Designing a minibinder for GTP-dependent dephospho-CoA kinase

The target is GTP-dependent dephospho-CoA kinase from Hyperthermus butylicus.

Target sequence: MYHLFHSRLCLPQGLRSLLAQRMPAAKLLPNDSAVAAYARHRRVVAVGDRVSETLIRHGVKPWVMVFDCVEARRDKTCPSIPEGYAILRTRNERSTVEPGAVEVIRKALRQGHTVVRVDGEEDLLALPALLYGDVGSVVLYGLPGKGVVAAAVNREAKLLAMRVLEFFEPC

Starting binder: MSDREKELRRIKKVGNKLMERAKERGEDPEVISEIFKSIYELYEELKNGMSIEEAKKKLKEIQEKYQ

Structure prediction before any mutation:
């Protein structure tokens, strides 16, 4: 597995088509109330500004949050960071999975109660979150126009994440 | 790069192209998933010792099925 991330990985267009759909066996949560209810009693890795903000607004504290929000942006509400959370920072270019970002995700998953602030785009980091997340946790990410996907971290999800990442192109 | 590594790369490139074209044609999302599964299984078989000639033959069969 460590050899997957020895260089930056770029998402080829064919895999983008695959990733535009909900993960097999994942739940689609249609609204904020459903998202909060689902998350309240689970170990959650939240990937994305919107899903993170929804959880925090509803009093749900994720194990890890991954988002790119910049506090200075006038037109965007950033998730509030709960007291006691660590903040890790990393770069992840659009349409990529960067090795440095993967290592930061792994650290966040090990320690918990951690925000990963991403310079770039964070959405593909749901894949390393699935691959390295603890069995029994759940990754929540947004699917534009459809809602929030809840992908349980289990052996099948880890295998799928690994297989998809293996088909990225070094760049 | 070895001939085996070259063919592994080719399988990935062909698989990505088939998925992209299926999306462009408006195929059901399940077809895109079927392409990925078929291509990944072949990729794994070649990694695990399938002959390069057999891999080329099977890749051609997948291309003909989904083109």
């Amino acid at each position: 597995m460590y050899h997957l991330f020895h260089s930056r990985l770029c998402l080829p267009q064919g895999l983008r088509s695959l990733l535009a759909q909900r993960m097999p066996a994942a739940k689609l949560l249609p609204n904020d109330s459903a998202v909060a209810a689902y998350a309240r009693h689970r170990r959650v890795v939240a990937v994305g500004d919107r899903v993170s903000e929804t959880l925090i607004r509803h009093g749900v504290k994720p194990w890890v949050m991954v988002f790119d929000c910049v506090e200075a942006r006038r037109d965007k509400t950033c998730p509030s960071i709960p007291e006691g959370y660590a903040i890790l920072r990393t770069r992840n270019e659009r349409s990529t999975v960067e090795p440095g970002a993967v290592e930061v995700i792994r650290k966040a998953l090990r320690q918990g109660h951690t925000v990963v602030r991403v310079d770039g785009e964070e959405d593909l980091l749901a894949l390393p979150a699935l691959l390295y997340g603890d069995v029994g946790s759940v990754v929540l990410y947004g699917l534009p126009g459809k809602g929030v996907v809840a992908a349980a971290v289990n052996r099948e999800a880890k295998l799928l994440a690994m297989r998809v990442l293996e088909f990225f192109e070094p760049c | 790069m070895s001939d085996r590594e070259k063919e592994l790369r080719r399988i990935k490139k062909v698989g990505n192209k088939l998925m992209e074209r299926a999306k462009e044609r408006g195929e059901d999302p399940e077809v895109i998933s079927e392409i990925f599964k078929s291509i990944y299984e072949l990729y794994e078989e070649l990694k695990n010792g399938m002959s390069i000639e057999e891999a080329k033959k099977k890749l051609k069969e997948i291309q003909e099925k989904y083109q």

Every effect described here is judged at the interface of a computed structure, so structures and outcomes alike are predictions, not measurements.

What does N16I do in the binder's first helix? The prediction is essentially unchanged. Asparagine lies against the target's P12 and G14 and hydrogen-bonds to the L15 backbone. Isoleucine cannot make that bond and instead touches the target's P12 and F167, perhaps an even trade. The starting design remains the parent sequence, on which the next trial builds.

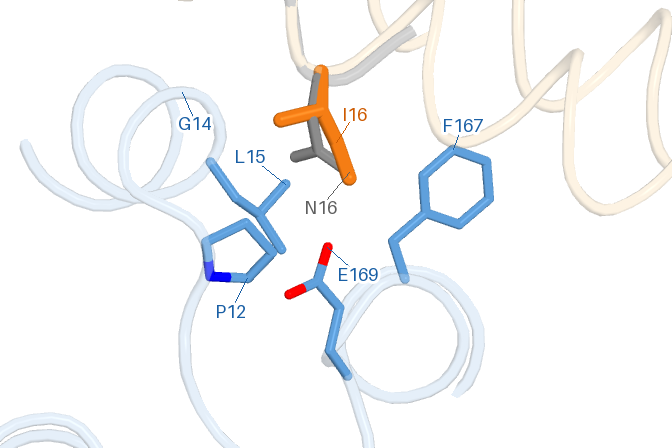
N16I near the target's P12, G14, L15 and F167, with the old side chain gray, the new one orange and target residues blue. These views use one predicted model apiece and draw its polar contacts as dashes; the discussion ignores those that don't recur across predictions.

How does K12Q/Y40F/E44I fare? It comes out far behind in the prediction and is dropped. In the parent, the binder's K12 and Y40 both touch the target's F167 and hydrogen-bond to E166, while the binder's E44 sits near that like-charged glutamate. The variant has no reliable placement on the target, and the three mutations cannot be judged separately.

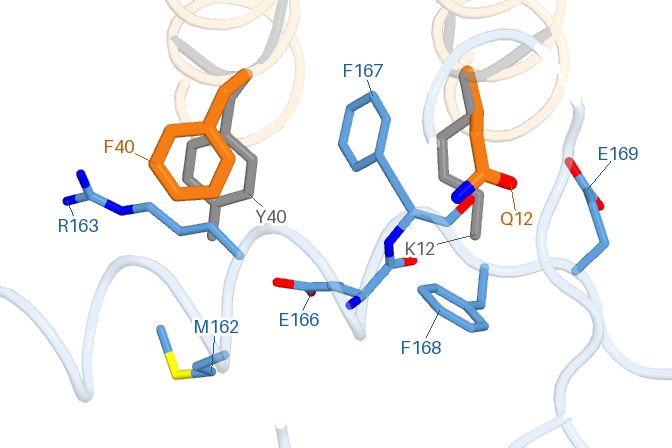
Y40F and K12Q laid onto the earlier pose, near the target's R163, E166 and F167.

What about K12A/M19K/P29V? The result is a large predicted loss, again without a dependable pose. Alanine cannot reproduce the lysine's bond to the target's E166 backbone, a charge replaces the methionine against G14 and L15, and valine displaces the proline that meets Q21. Any of these could contribute, and the parent stays.

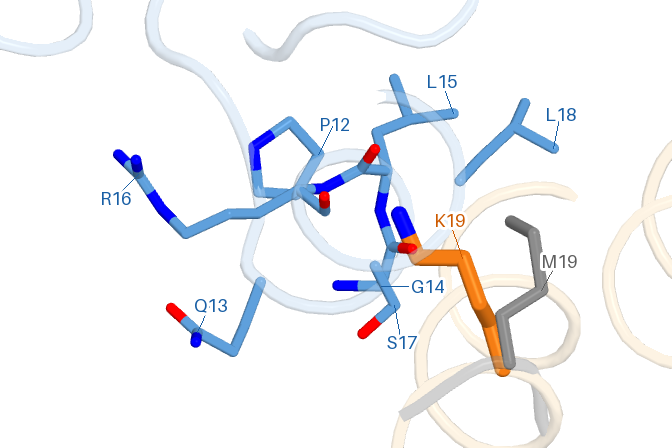
M19K laid onto the earlier pose, near the target's G14 and L15.

Does E20M, in the first helix, change the picture? It comes out ahead in the prediction. Both side chains rest on the target's Q13, and the binder's P29 loses its backbone bond to Q21, so the contacts offer little explanation. An uncharged, flexible chain may simply be easier to bury here. E20M enters the parent sequence.

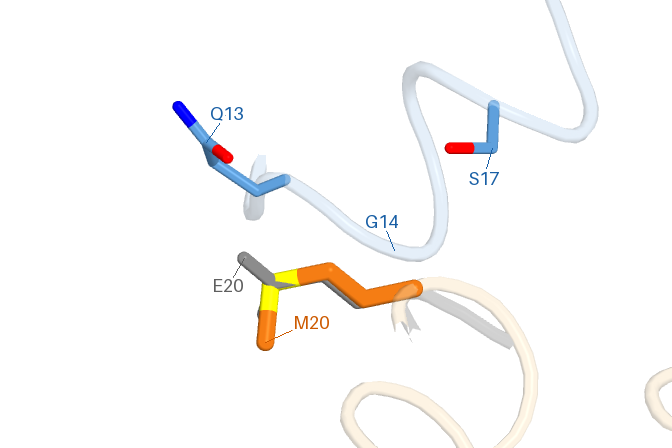
E20M beside the target's Q13, G14 and S17.

What happens with I32F in the second helix? The prediction holds level. The ring covers the target's S17 and L18, just as isoleucine does, while the binder's K23 loses touch with S17. The extra bulk finds no new partner, and isoleucine stays.

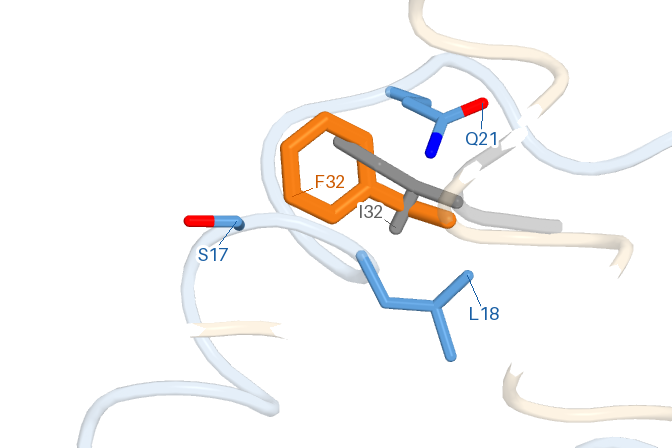
I32F beside the target's S17, L18 and Q21.

How does the binder respond to Y40F alone? It falls far behind in the prediction. This second-helix tyrosine lies on the target's R163 and F167 and hydrogen-bonds to E166. Without the hydroxyl, the bond disappears and the ring shifts to L160, R163 and V164. Other contacts loosen too, despite a new salt bridge from the binder's E44 to the target's R163. The hydroxyl probably helps hold the helix in position, and its removal may account for the earlier K12Q/Y40F/E44I result. Tyrosine is kept.

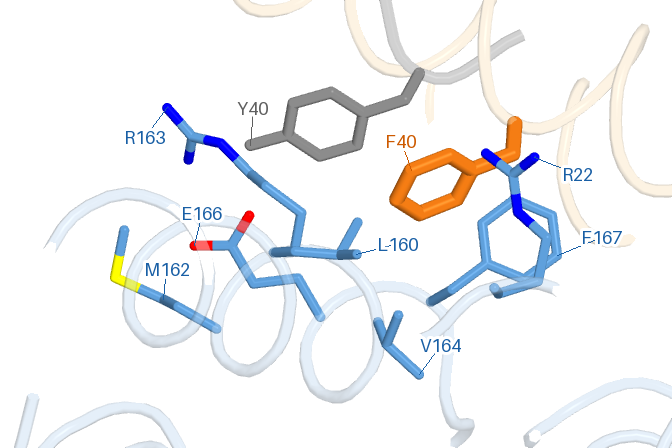
Y40F among the target's L160, R163, V164, E166 and F167.

What comes of M19L/E27L/S33W? Together they give a predicted gain and join the parent sequence. Serine at binder position 33 only grazes the target's L18 and Q21, whereas tryptophan spreads across L18, M23, P24, L160 and V164 and hydrogen-bonds to the R22 backbone. The binder's new L19 keeps contact with the target's G14 but not L15, and loop position 27 makes no lasting contact either way. Covering that nonpolar patch is a plausible source of the gain, although S33W is not tested alone.

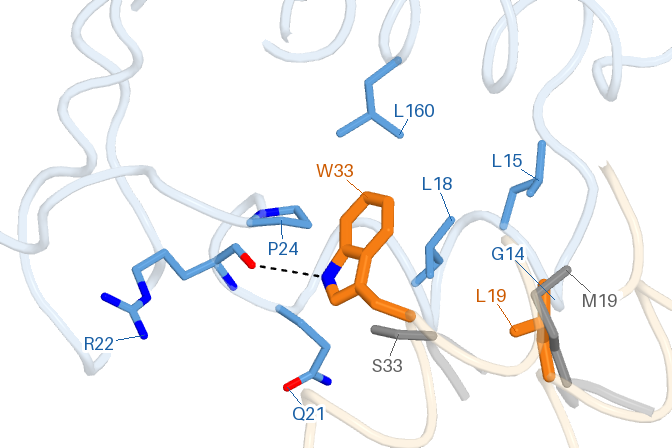
S33W and M19L with the target's G14, L18, R22, P24 and L160.

What does L19S do to this parent? It brings a predicted loss. Leucine rests on the target's G14, while the short, polar serine hardly reaches G14, S17 or L18. The binder's M20 also lets go of Q13, and its N16 loses a bond to the G14 backbone. Nonpolar bulk seems to support this stretch of the first helix, so leucine remains.

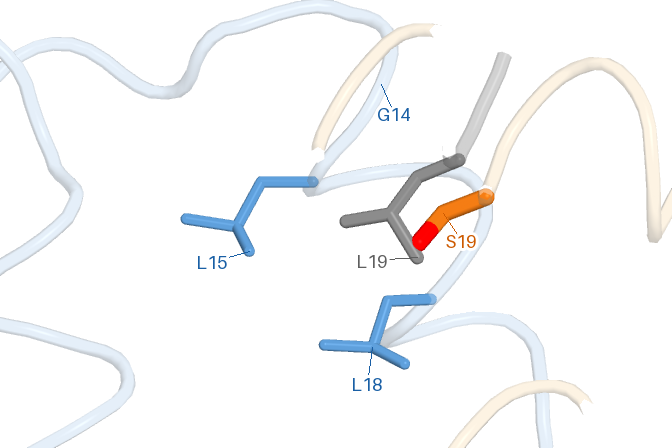
L19S near the target's G14, L15 and L18.

How does K12P turn out? There is no clear predicted change, and lysine stays. Proline keeps the contact with the target's F167 but gives up the bond to the E166 backbone. That bond therefore looks dispensable here, even with a replacement that usually strains a helix.

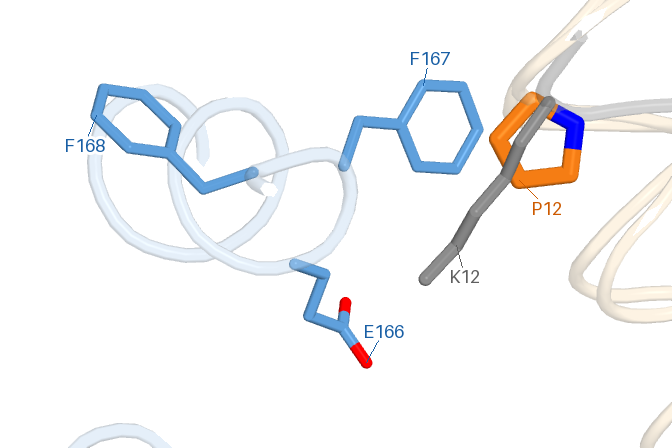
K12P beside the target's E166, F167 and F168.

What follows from F36D in the second helix? The predicted loss is large, and no convincing pose remains. Phenylalanine sits among the target's L15, L18, R163, V164 and F167. Aspartate removes the ring and would put a charge into mostly greasy surroundings, a likely reason for the collapse. The parent keeps F36.

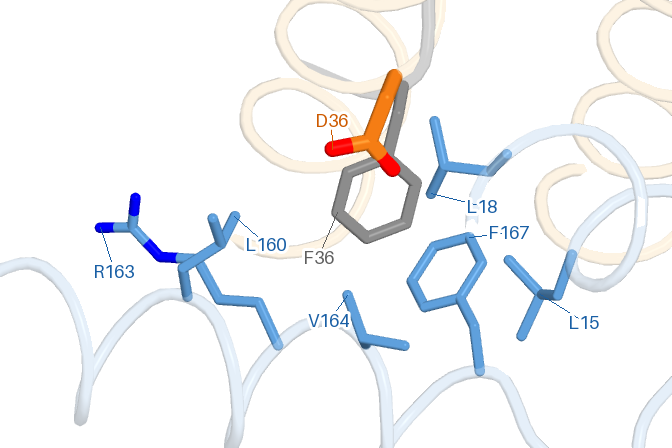
F36D laid onto the earlier pose, among the target's L15, L18, R163, V164 and F167.

Where does L19H/K23L/P29N leave the design? Far behind in the prediction, and docked differently. Binder position 19 moves from the target's G14 to L160 and R163, position 23 moves from S17 to P24, and position 29 leaves Q21 to brush R155, E156 and L159. The original residues may jointly set the orientation, though no single mutation can be blamed. None is retained.

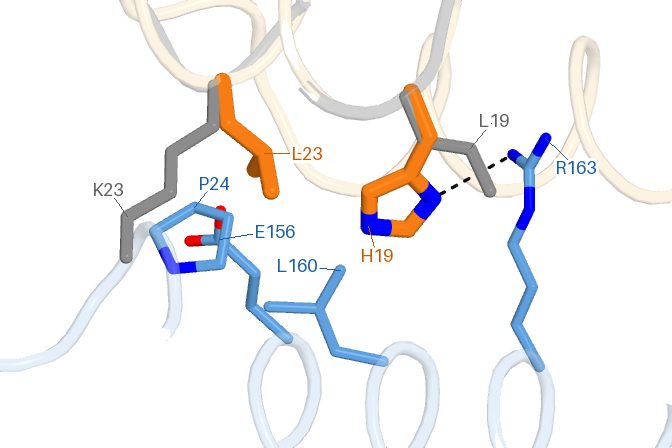
L19H and K23L near the target's P24, L160 and R163, with the old binder laid onto the new pose.

What is the effect of I39V in the second helix? It is a predicted tie. Valine is one carbon smaller but still reaches the target's F167, so the parent stands.

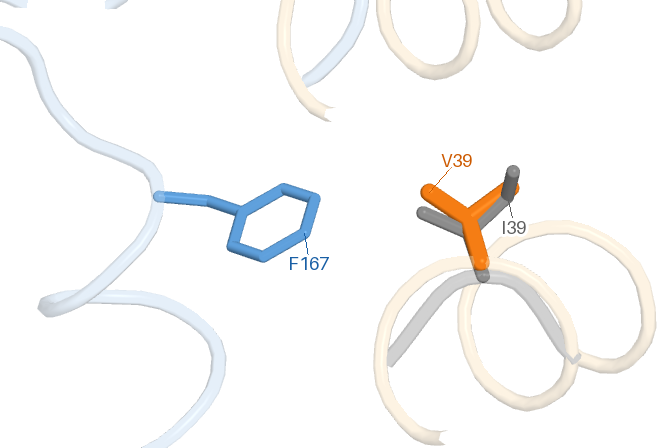
I39V beside the target's F167.

And I32F/K47R? The pair comes out ahead in the prediction and is carried forward. Phenylalanine adds the target's S17 to the L18 and Q21 that isoleucine now touches, and the binder's L19 gains contact with L15 and L18. Arginine preserves lysine's salt bridge to the target's E166, possibly with better geometry. Since I32F was neutral in an earlier parent, the gain could reflect arginine, the ring's new neighbors L19 and W33, or both.

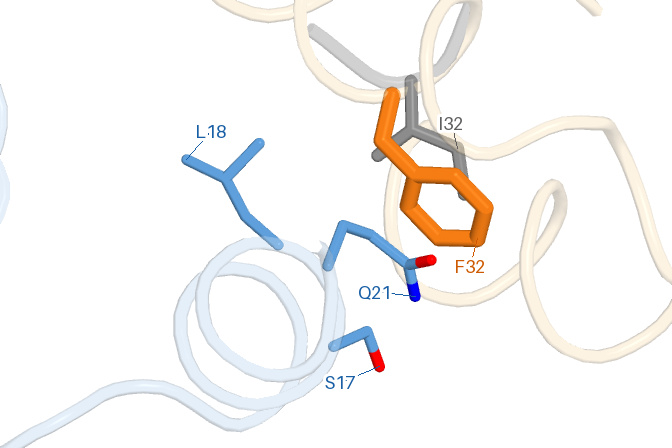
I32F against the target's S17, L18 and Q21.

What does E64D do in the third helix? It leaves the prediction about where it was. Neither acidic side chain has a steady partner on the target, and glutamate stays.

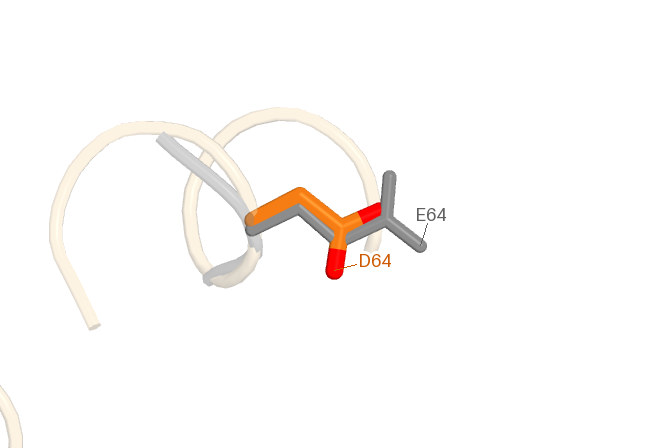
E64D, with no target residue close enough to draw.

How about I52V, in the same helix? Neither a gain nor a loss is predicted. This position also makes no lasting target contact, and the parent is unchanged.

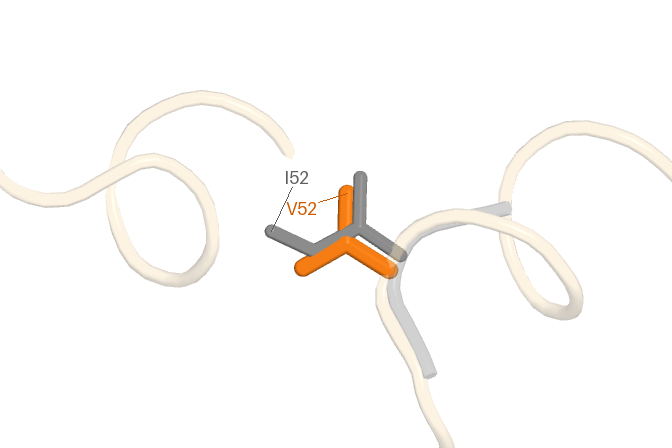
I52V, with no target residue near enough to show.

What does R21L/I39A/K56E produce? It draws level in the prediction and is not adopted. Binder positions 21 and 56 stay clear of the target, even alanine at 39 still touches F167, and the binder's N16 picks up contact with G14 and a bond to the L15 backbone. Along with I39V, this suggests that position 39 needs little bulk.

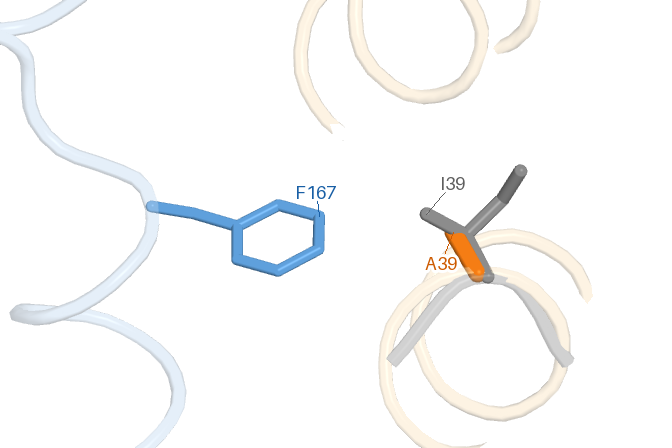
I39A beside the target's F167.

The best design overall carries M19L/E20M/E27L/I32F/S33W/K47R and comes out far ahead of the start, with a confidently predicted interface.

Final binder: MSDREKELRRIKKVGNKLLMRAKERGLDPEVFWEIFKSIYELYEELRNGMSIEEAKKKLKEIQEKYQ

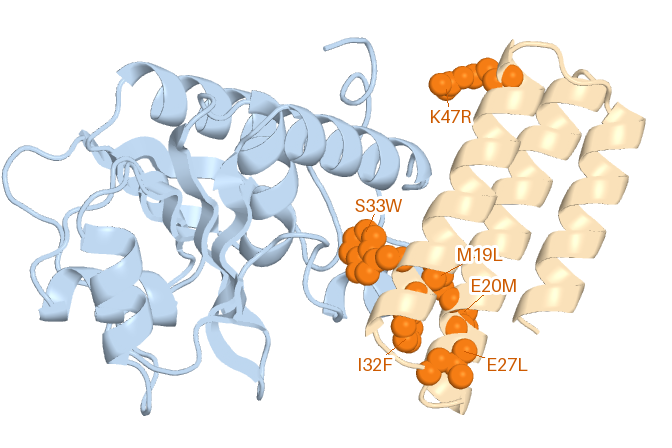
The final complex, with the target pale blue, the binder pale orange and side chains that differ from the start as orange spheres.

For this target, the predictions favor an aromatic face on the binder's second helix. F36 fills the nonpolar site around the target's L18, V164 and F167, and Y40 pairs a ring with a hydroxyl directed at E166. The favored design also has W33 over the target's M23, P24 and L160, F32 against L18, and a positive R47 beside E166, though these arrived in combinations. On the first helix, the predictions prefer nonpolar side chains at 19 and 20, facing the target's Q13 to L18 stretch.

Binder positions 12, 16 and 39 tolerate the replacements tried alone, and conservative third-helix mutations make little difference. The predictions argue against aspartate at 36, removing the hydroxyl at 40, shrinking 19 to serine, and the combinations that put a polar residue at 19 while replacing P29.